Substitutions in a minibinder against Sigma-70 region 4 type 2

The target was Sigma-70 region 4 type 2 from Sporomusaceae.

Target sequence: MITVRETKFDEYQYEEIANAIKQYQQVRSSLEYITTRLDRIGKTGARTAKEDLLCILVDIDQGIKCLTPRQKKVIVLLTQGYQYEEISAILGISSATAASHACQAFTRLTDYLNQRSKSIH

Starting binder sequence: SEDFAEFMSRQFEEADRELEKNLSDDEAALIILRVAKNVLDELEREATEGLSKRLASLMREFFDEIEESIDEFLQ

Backbone model:
């Protein structure tokens, strides 16, 4: 039987991970702002969606630690908002080499996150 | 990009000025949630698909849980 619903959020796709890395700072900054201000007025506590969100961010952080040094440098610069041409200039490598490191990193992170998701549940 | 970073900075600064007023905890929480939703709407506008959409969905669910705790006695 073919399912009627599309597969969403079941398994991470490469493009999902690539986009998340590029938006990482914005998501983390927003969460930090909200959490800090809510703490001041005592409105914080264990929230199911907040914990799920934090778990994903922690898993991304752990996955980055498993990258090769060169892959890690490229990914960290992407999380800071740099474009590939800027990364190329900063690291002294070609844009093709930077893109190759990023592609390898996105593949490794995607595999890592999917293994973590299956292991937890 | 830097345009989104400037947008976020303006949203946060405006909210912090309002939060300096003599507000109840619920009023302060509503201001915080308004800013969070504005930033989330802009993030969703820049995101196309994928994990950014999943993260936005979780952030919106988190905000809804907090908002429900504020409005529980008014409904």
């Amino acid at each position: 039987m073919i399912t009627v619903r599309e597969t969403k959020f079941d398994e991470y796709q490469y493009e999902e991970i690539a986009n998340a890395i590029k938006q990482y700072q914005q998501v983390r900054s927003s969460l930090e702002y909200i959490t800090t201000r809510l703490d001041r007025i005592g409105k914080t506590g264990a929230r199911t969606a907040k914990e799920d969100l934090l778990c994903i961010l922690v898993d991304i952080d752990q996955g980055i630690k498993c990258l090769t040094p060169r892959q890690k440098k490229v990914i960290v610069l992407l999380t800071q908002g740099y474009q590939y041409e800027e990364i190329s200039a900063i690291l002294g490598i070609s844009s093709a080499t930077a893109a190759s490191h990023a592609c390898q990193a996105f593949t490794r992170l995607t595999d890592y996150l999917n293994q973590r998701s299956k292991s937890i549940h | 990009s830097e345009d989104f970073a400037e947008f976020m900075s303006r949203q946060f600064e405006e909210a912090d000025r309002e939060l300096e007023k003599n507000l109840s905890d619920d009023e302060a929480a509503l201001i915080i949630l308004r800013v969070a939703k504005n930033v989330l709407d802009e993030l969703e506008r820049e995101a196309t698909e994928g994990l950014s959409k999943r993260l936005a969905s979780l952030m919106r669910e988190f905000f809804d849980e907090i908002e429900e705790s504020i409005d529980e006695f008014l409904q």

Every structure and outcome described here was computed, and none comes from a binding measurement.

The first step was G50R, at a binder loop glycine that only grazed the target's E16. The substitution was predicted to be neutral. The arginine lay against E16 and formed a salt bridge with it, but the binder's I32 and F63 lost contact with the target's I34, which may have offset the new charge pair. The starting design remained the running best.

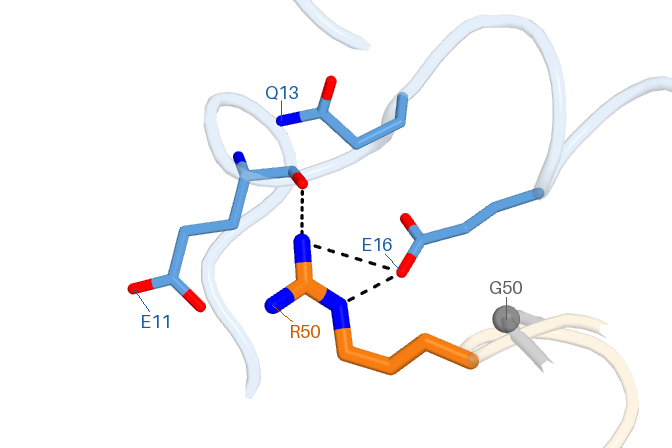
G50R near the target's E11, Q13 and E16, with the old side chain gray, the new one orange and target residues blue, as in all close-ups. Each close-up shows one of several predicted models, with close polar atoms joined by dashes; some don't hold up in repeat predictions, and the text doesn't count them.

I32L changed a residue in the binder's second helix that rested against the target's I34, R37 and L38. Predicted affinity hardly moved, and the substitution was not kept. Leucine held on to R37 and L38 while missing I34, so this patch seemed to accept either branching pattern in a hydrophobic side chain of this size.

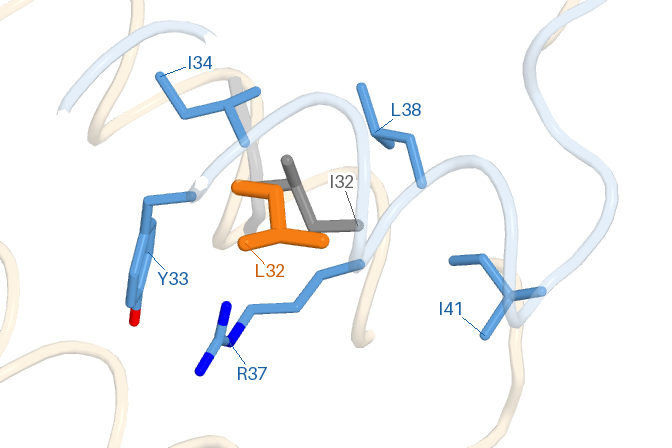
I32L with the target's Y33, I34, R37, L38 and I41.

L55G removed a side chain in the binder's third helix that touched the target's L53 and I56. The variant was a poorer predicted binder and was dropped. It could not be placed reliably on the target. Glycine probably left those hydrophobic residues uncovered, and its flexibility may also have weakened the helix.

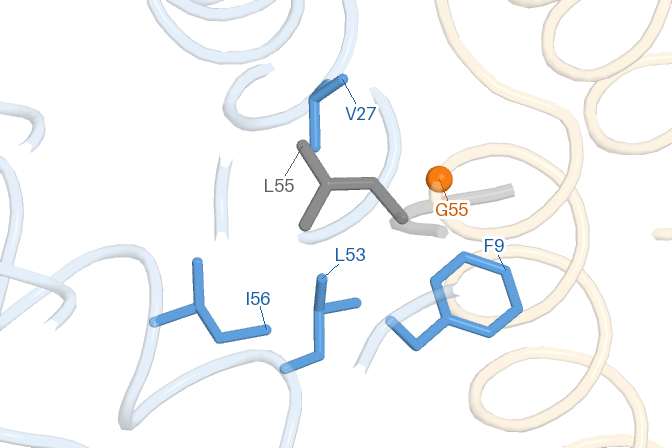
L55G laid onto the earlier design's pose, with the target's F9, V27, L53 and I56.

One turn along that helix, L58V shortened a leucine lying against the target's D52 and L53. The result was a predicted loss. Valine kept both neighbors and added I56, so the contacts alone did not explain it. Valine's smaller volume and lower preference for helices were possible causes, and leucine stayed.

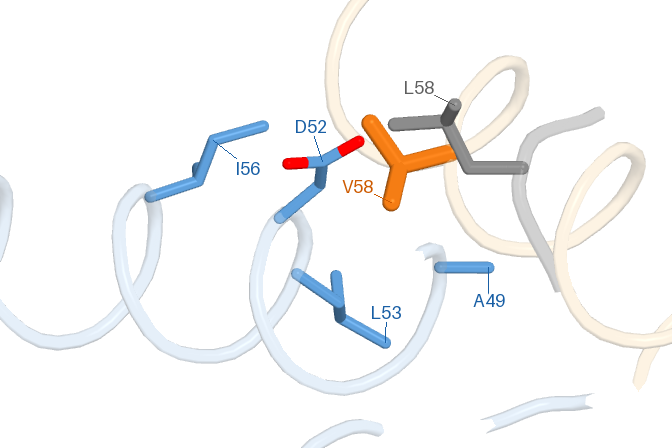
L58V with the target's A49, D52, L53 and I56.

L19I altered a residue in the binder's first helix that had only marginal contact with the target's Y33 and R37. It ranked about level with the running best and was set aside. Isoleucine made no consistent contact with the target, suggesting that the leucine had contributed little at the interface.

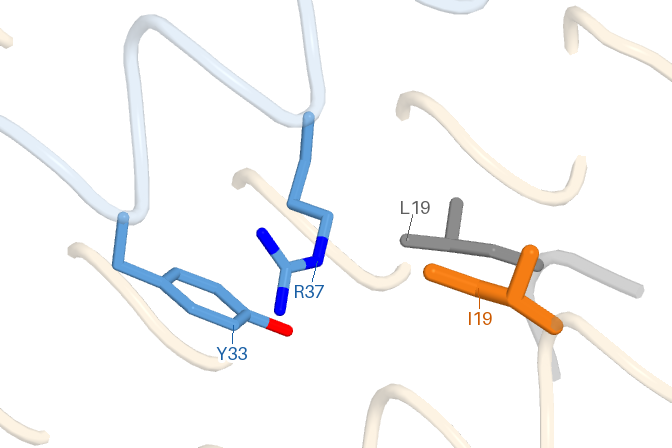
L19I with the target's Y33 and R37.

D16Y replaced a binder aspartate that lay against the target's Y33, hydrogen-bonded to it and formed a salt bridge with R37. This was predicted to be deleterious, and no dependable binding arrangement emerged. Tyrosine lacks the negative charge that complemented R37, and its ring may have been too bulky for the space beside Y33. The aspartate was retained.

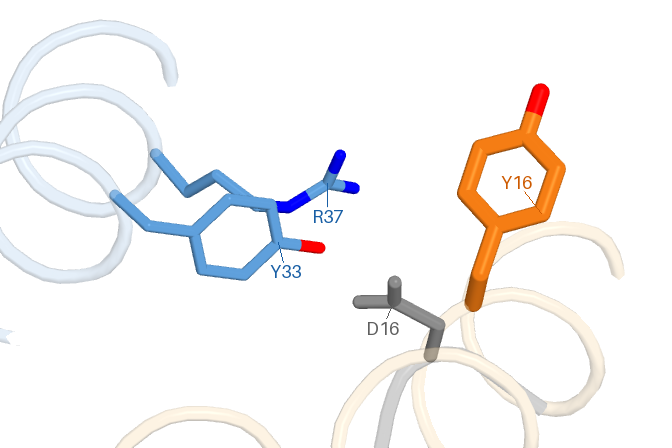
D16Y with the target's Y33 and R37.

L51K put a positive charge at the start of the binder's third helix, where leucine touched the target's Y12, E16 and A20. Predicted affinity was essentially unchanged. Lysine made no stable target contact, and the interface shifted: the binder's V35 and L58 reached the target's Y33 and I56, respectively, while other contacts with I34 and I56 lapsed. That rearrangement may have compensated for the missing leucine. The starting design was still the running best.

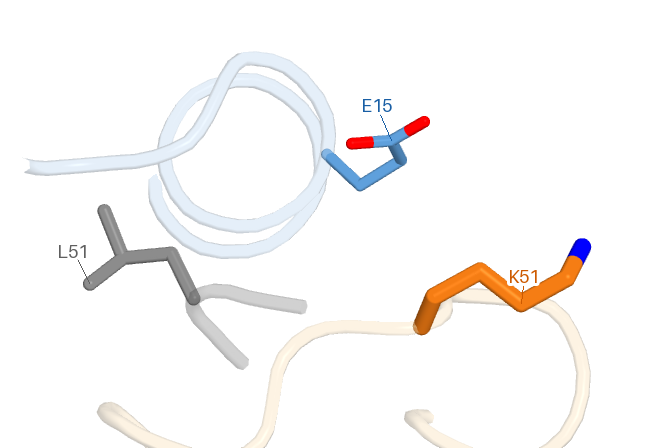
L51K with the target's E15, the old binder laid onto the new pose.

S52M exchanged a binder serine, hydrogen-bonded to the target's Q23, for a longer, nonpolar residue. The variant was a better predicted binder and became the running best. Methionine gave up the hydrogen bond and stretched across the target's A20, Q23 and V27. The binder's L43 also reached V27 and its R54 hydrogen-bonded to the target's Y12, although its F62 left L31. Covering this largely nonpolar helix face was probably worth more than the serine's polar bond.

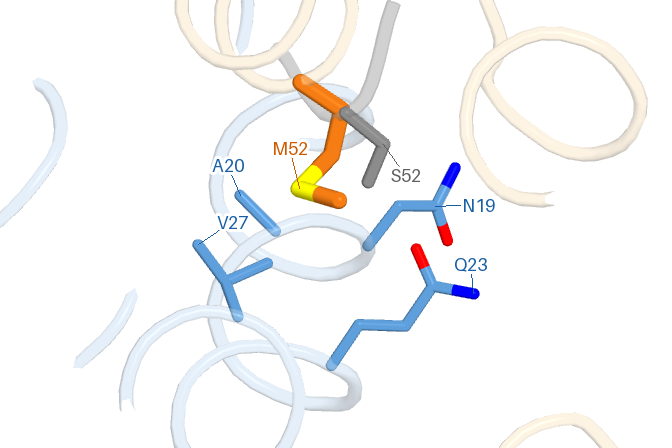
S52M with the target's N19, A20, Q23 and V27.

With M52 in place, D25K reversed the charge of a residue in the binder's second helix that touched the target's I41. The step was predicted to be neutral and was not carried forward. Lysine touched I41 too, as did the binder's A28. Because isoleucine is uncharged, the sign of its neighbor's charge probably mattered little.

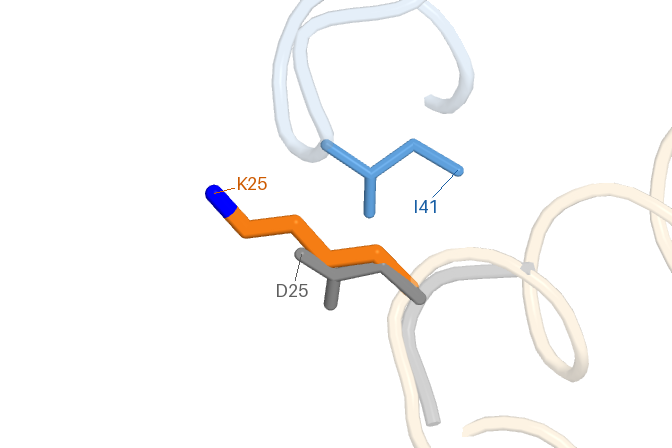
D25K with the target's I41.

L51R returned to the binder's L51, which now sat among the target's Y12, I17, A20 and I60. Predicted affinity fell sharply, the model found no convincing placement, and the leucine was kept. Lysine had been tolerated here before S52M, so positive charge alone was an incomplete explanation. The leucine's surroundings had since become more hydrophobic, and a large, charged guanidinium group may have been hard to accommodate there.

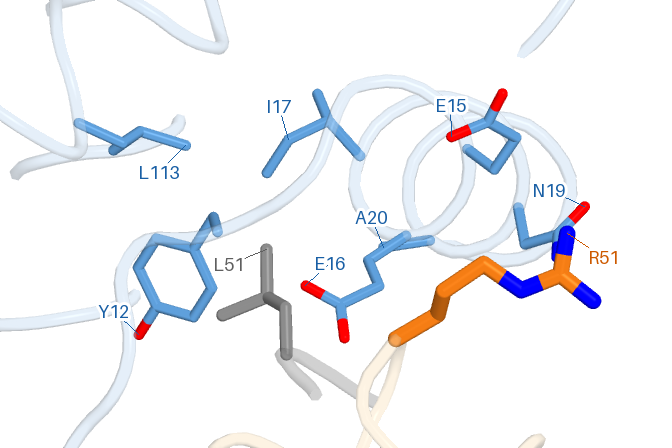
L51R laid onto the earlier design's pose, with the target's Y12, E15, E16, I17, N19, A20 and L113.

F12R replaced a ring in the binder's first helix that lay against the target's S30 and Y33, at a residue whose backbone also hydrogen-bonded to Y33. The variant ranked about the same, leaving the running best unchanged. Arginine stayed against Y33 and hydrogen-bonded to both the side chain and the backbone of the target's S29. Its long chain and flat tip plausibly stood in for the ring.

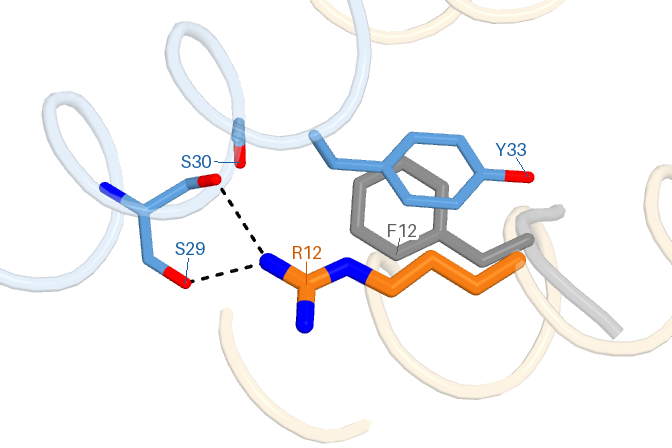
F12R with the target's S29, S30 and Y33.

L43R changed a leucine in the binder's second helix that touched the target's V27. It brought a predicted gain, and the design carrying M52 and R43 became the running best. Arginine still touched V27 and had no salt bridge to the target. The new contacts were elsewhere: the binder's F62 met the target's R47, and its E65 hydrogen-bonded to the backbone of the target's T48 and A49. The benefit may therefore have been indirect, through better seating of the third helix against that region.

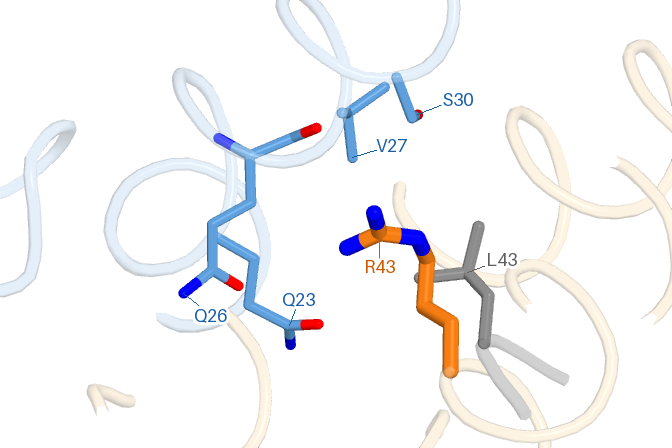
L43R with the target's Q23, Q26, V27 and S30.

F62D put an acid in place of the binder ring nestled among the target's T35, T44, R47 and K50. A large predicted loss followed, with no trustworthy model of the complex, so F62 stayed. Although arginine and lysine might seem to invite a negative charge, the ring had probably been using their long aliphatic stems, which a short aspartate could not cover.

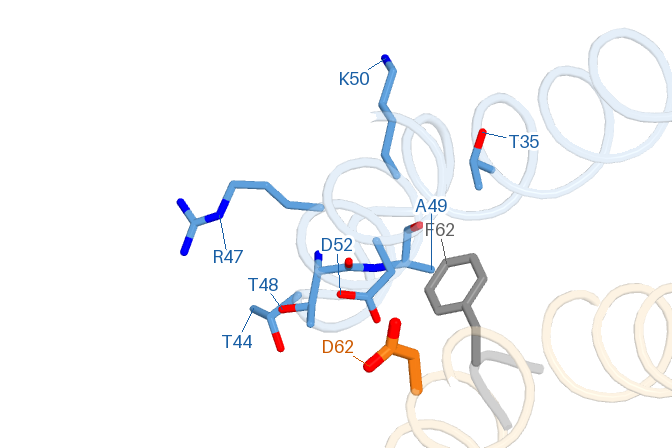
F62D with the target's T35, T44, R47, T48, A49, K50 and D52.

F63Y added a hydroxyl to the neighboring binder ring, which rested on the target's I34. It was predicted to be neutral and was not adopted. Tyrosine preserved the I34 contact, while the binder's E65 lost its bond to the target's T48 backbone. The ring common to both residues appeared to be sufficient, with no evident role for the hydroxyl.

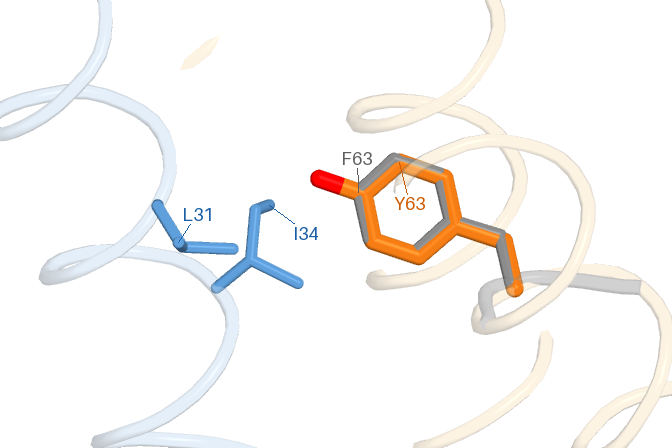
F63Y with the target's L31 and I34.

G50R was then tried on the design carrying M52 and R43, where the glycine skimmed the target's Y12 and E16. This time the variant ranked far worse, could not be docked with confidence and was discarded. As the same substitution had been neutral at the start, the loop may have had less room for a side chain, or more need of glycine's flexibility, in this background.

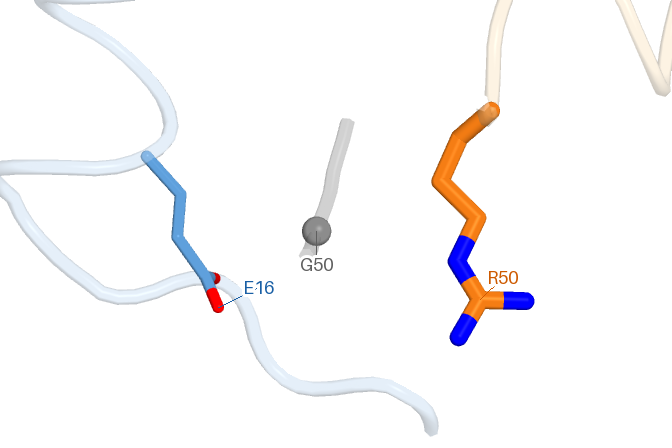
G50R laid onto the earlier design's pose, with the target's E16.

E49S shortened the preceding residue of the binder's loop, which had only faint contact with the target's E16. Predicted affinity dropped steeply, and the glutamate was retained. Serine was just as peripheral, and the backbone of the binder's G50 gained a hydrogen bond to E16. However, the binder's L51 left the target's I17, and its E65 lost both bonds to the target backbone. A change in the loop may thus have displaced the third helix.

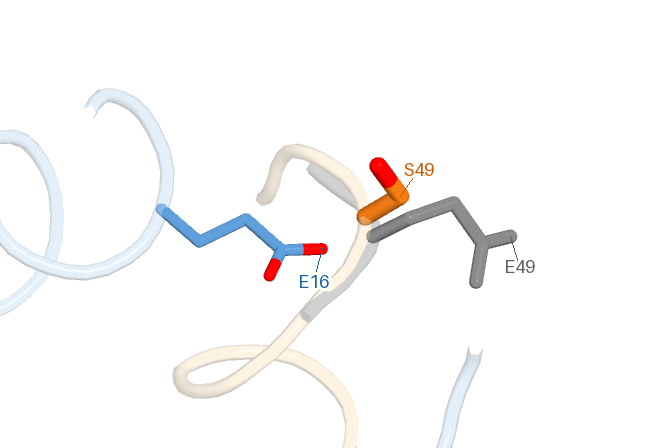
E49S with the target's E16.

V39I enlarged a residue in the binder's second helix that just brushed the target's S30. The variant was a much poorer predicted binder and was not kept. Isoleucine made fuller contact with S30, but the binder's R43 lost the target's V27, and its F62 and E65 both lost R47. The extra methylene may have acted as a wedge, holding other parts of the interface apart.

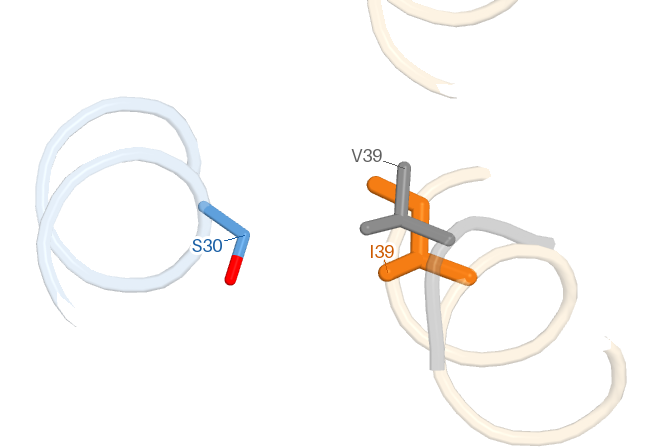
V39I with the target's S30.

R43E reversed the charge of the binder arginine beside the target's V27. It was predicted to be deleterious, so arginine remained. Glutamate kept the V27 contact and added a hydrogen bond to the target's S30, leaving the loss unexplained by contacts. Leucine, arginine and glutamate all touched V27, which suggested that arginine's advantage lay in its length or charge rather than in that contact.

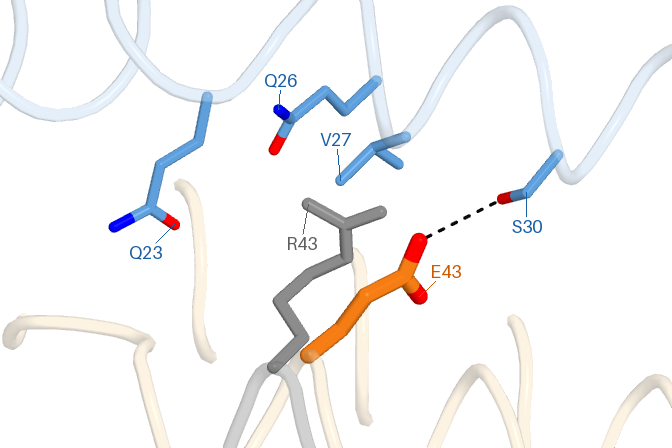
R43E with the target's Q23, Q26, V27 and S30.

F12L swapped the binder ring against the target's S30 and Y33 for a smaller, branched side chain. The predicted loss was large, no credible bound arrangement was found, and phenylalanine stayed. Given that arginine had been tolerated, albeit before L43R, this site seemed to need reach and a flat group beside Y33 more than hydrophobicity alone.

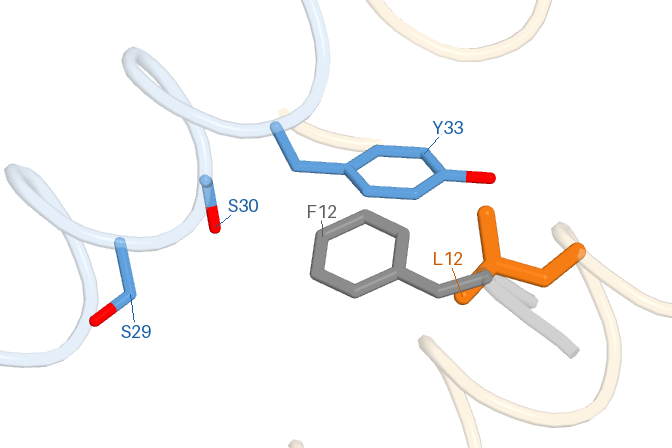
F12L with the target's S29, S30 and Y33.

The best design overall carried S52M and L43R. It ranked far better than the start, and its interface was predicted with confidence.

Final binder sequence: SEDFAEFMSRQFEEADRELEKNLSDDEAALIILRVAKNVLDEREREATEGLMKRLASLMREFFDEIEESIDEFLQ

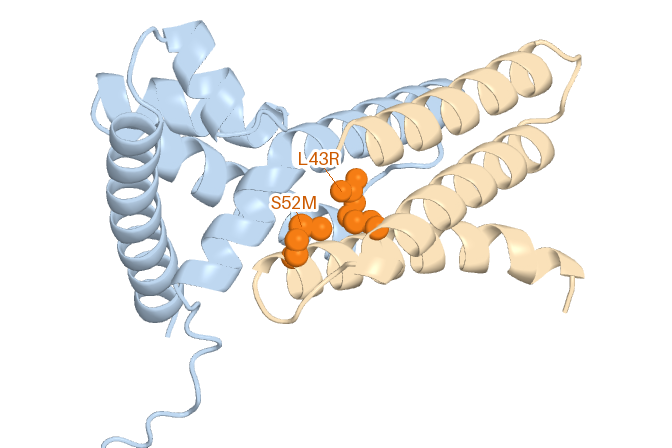
The final complex, with the target pale blue, the binder pale orange and the side chains that differ from the start as orange spheres.

For this target, the predictions favored broad hydrophobic cover from the binder's third helix: leucine at 51 against the target's Y12, I17, A20 and I60, methionine at 52 across A20, Q23 and V27, leucines at 55 and 58 over the L53 and I56 patch, and phenylalanine at 62 between T35, T44, R47 and K50. Around the target's Y33 and R37, they favored aspartate at binder position 16 and a long, planar side chain at 12. Arginine was preferred at binder position 43, for reasons that remained uncertain, while positions 19, 25, 32 and 63 tolerated the alternatives tried.

The predictions argued against shrinking the binder's residues 12, 55, 58 or 62, placing tyrosine at 16 or glutamate at 43, and enlarging V39. With M52 and R43 present, they also favored leaving the binder's E49, G50 and L51 alone, even though the first two hardly touched the target. An added salt bridge or hydrogen bond did not by itself raise predicted affinity, and a substitution tolerated in one background was not always tolerated in the next.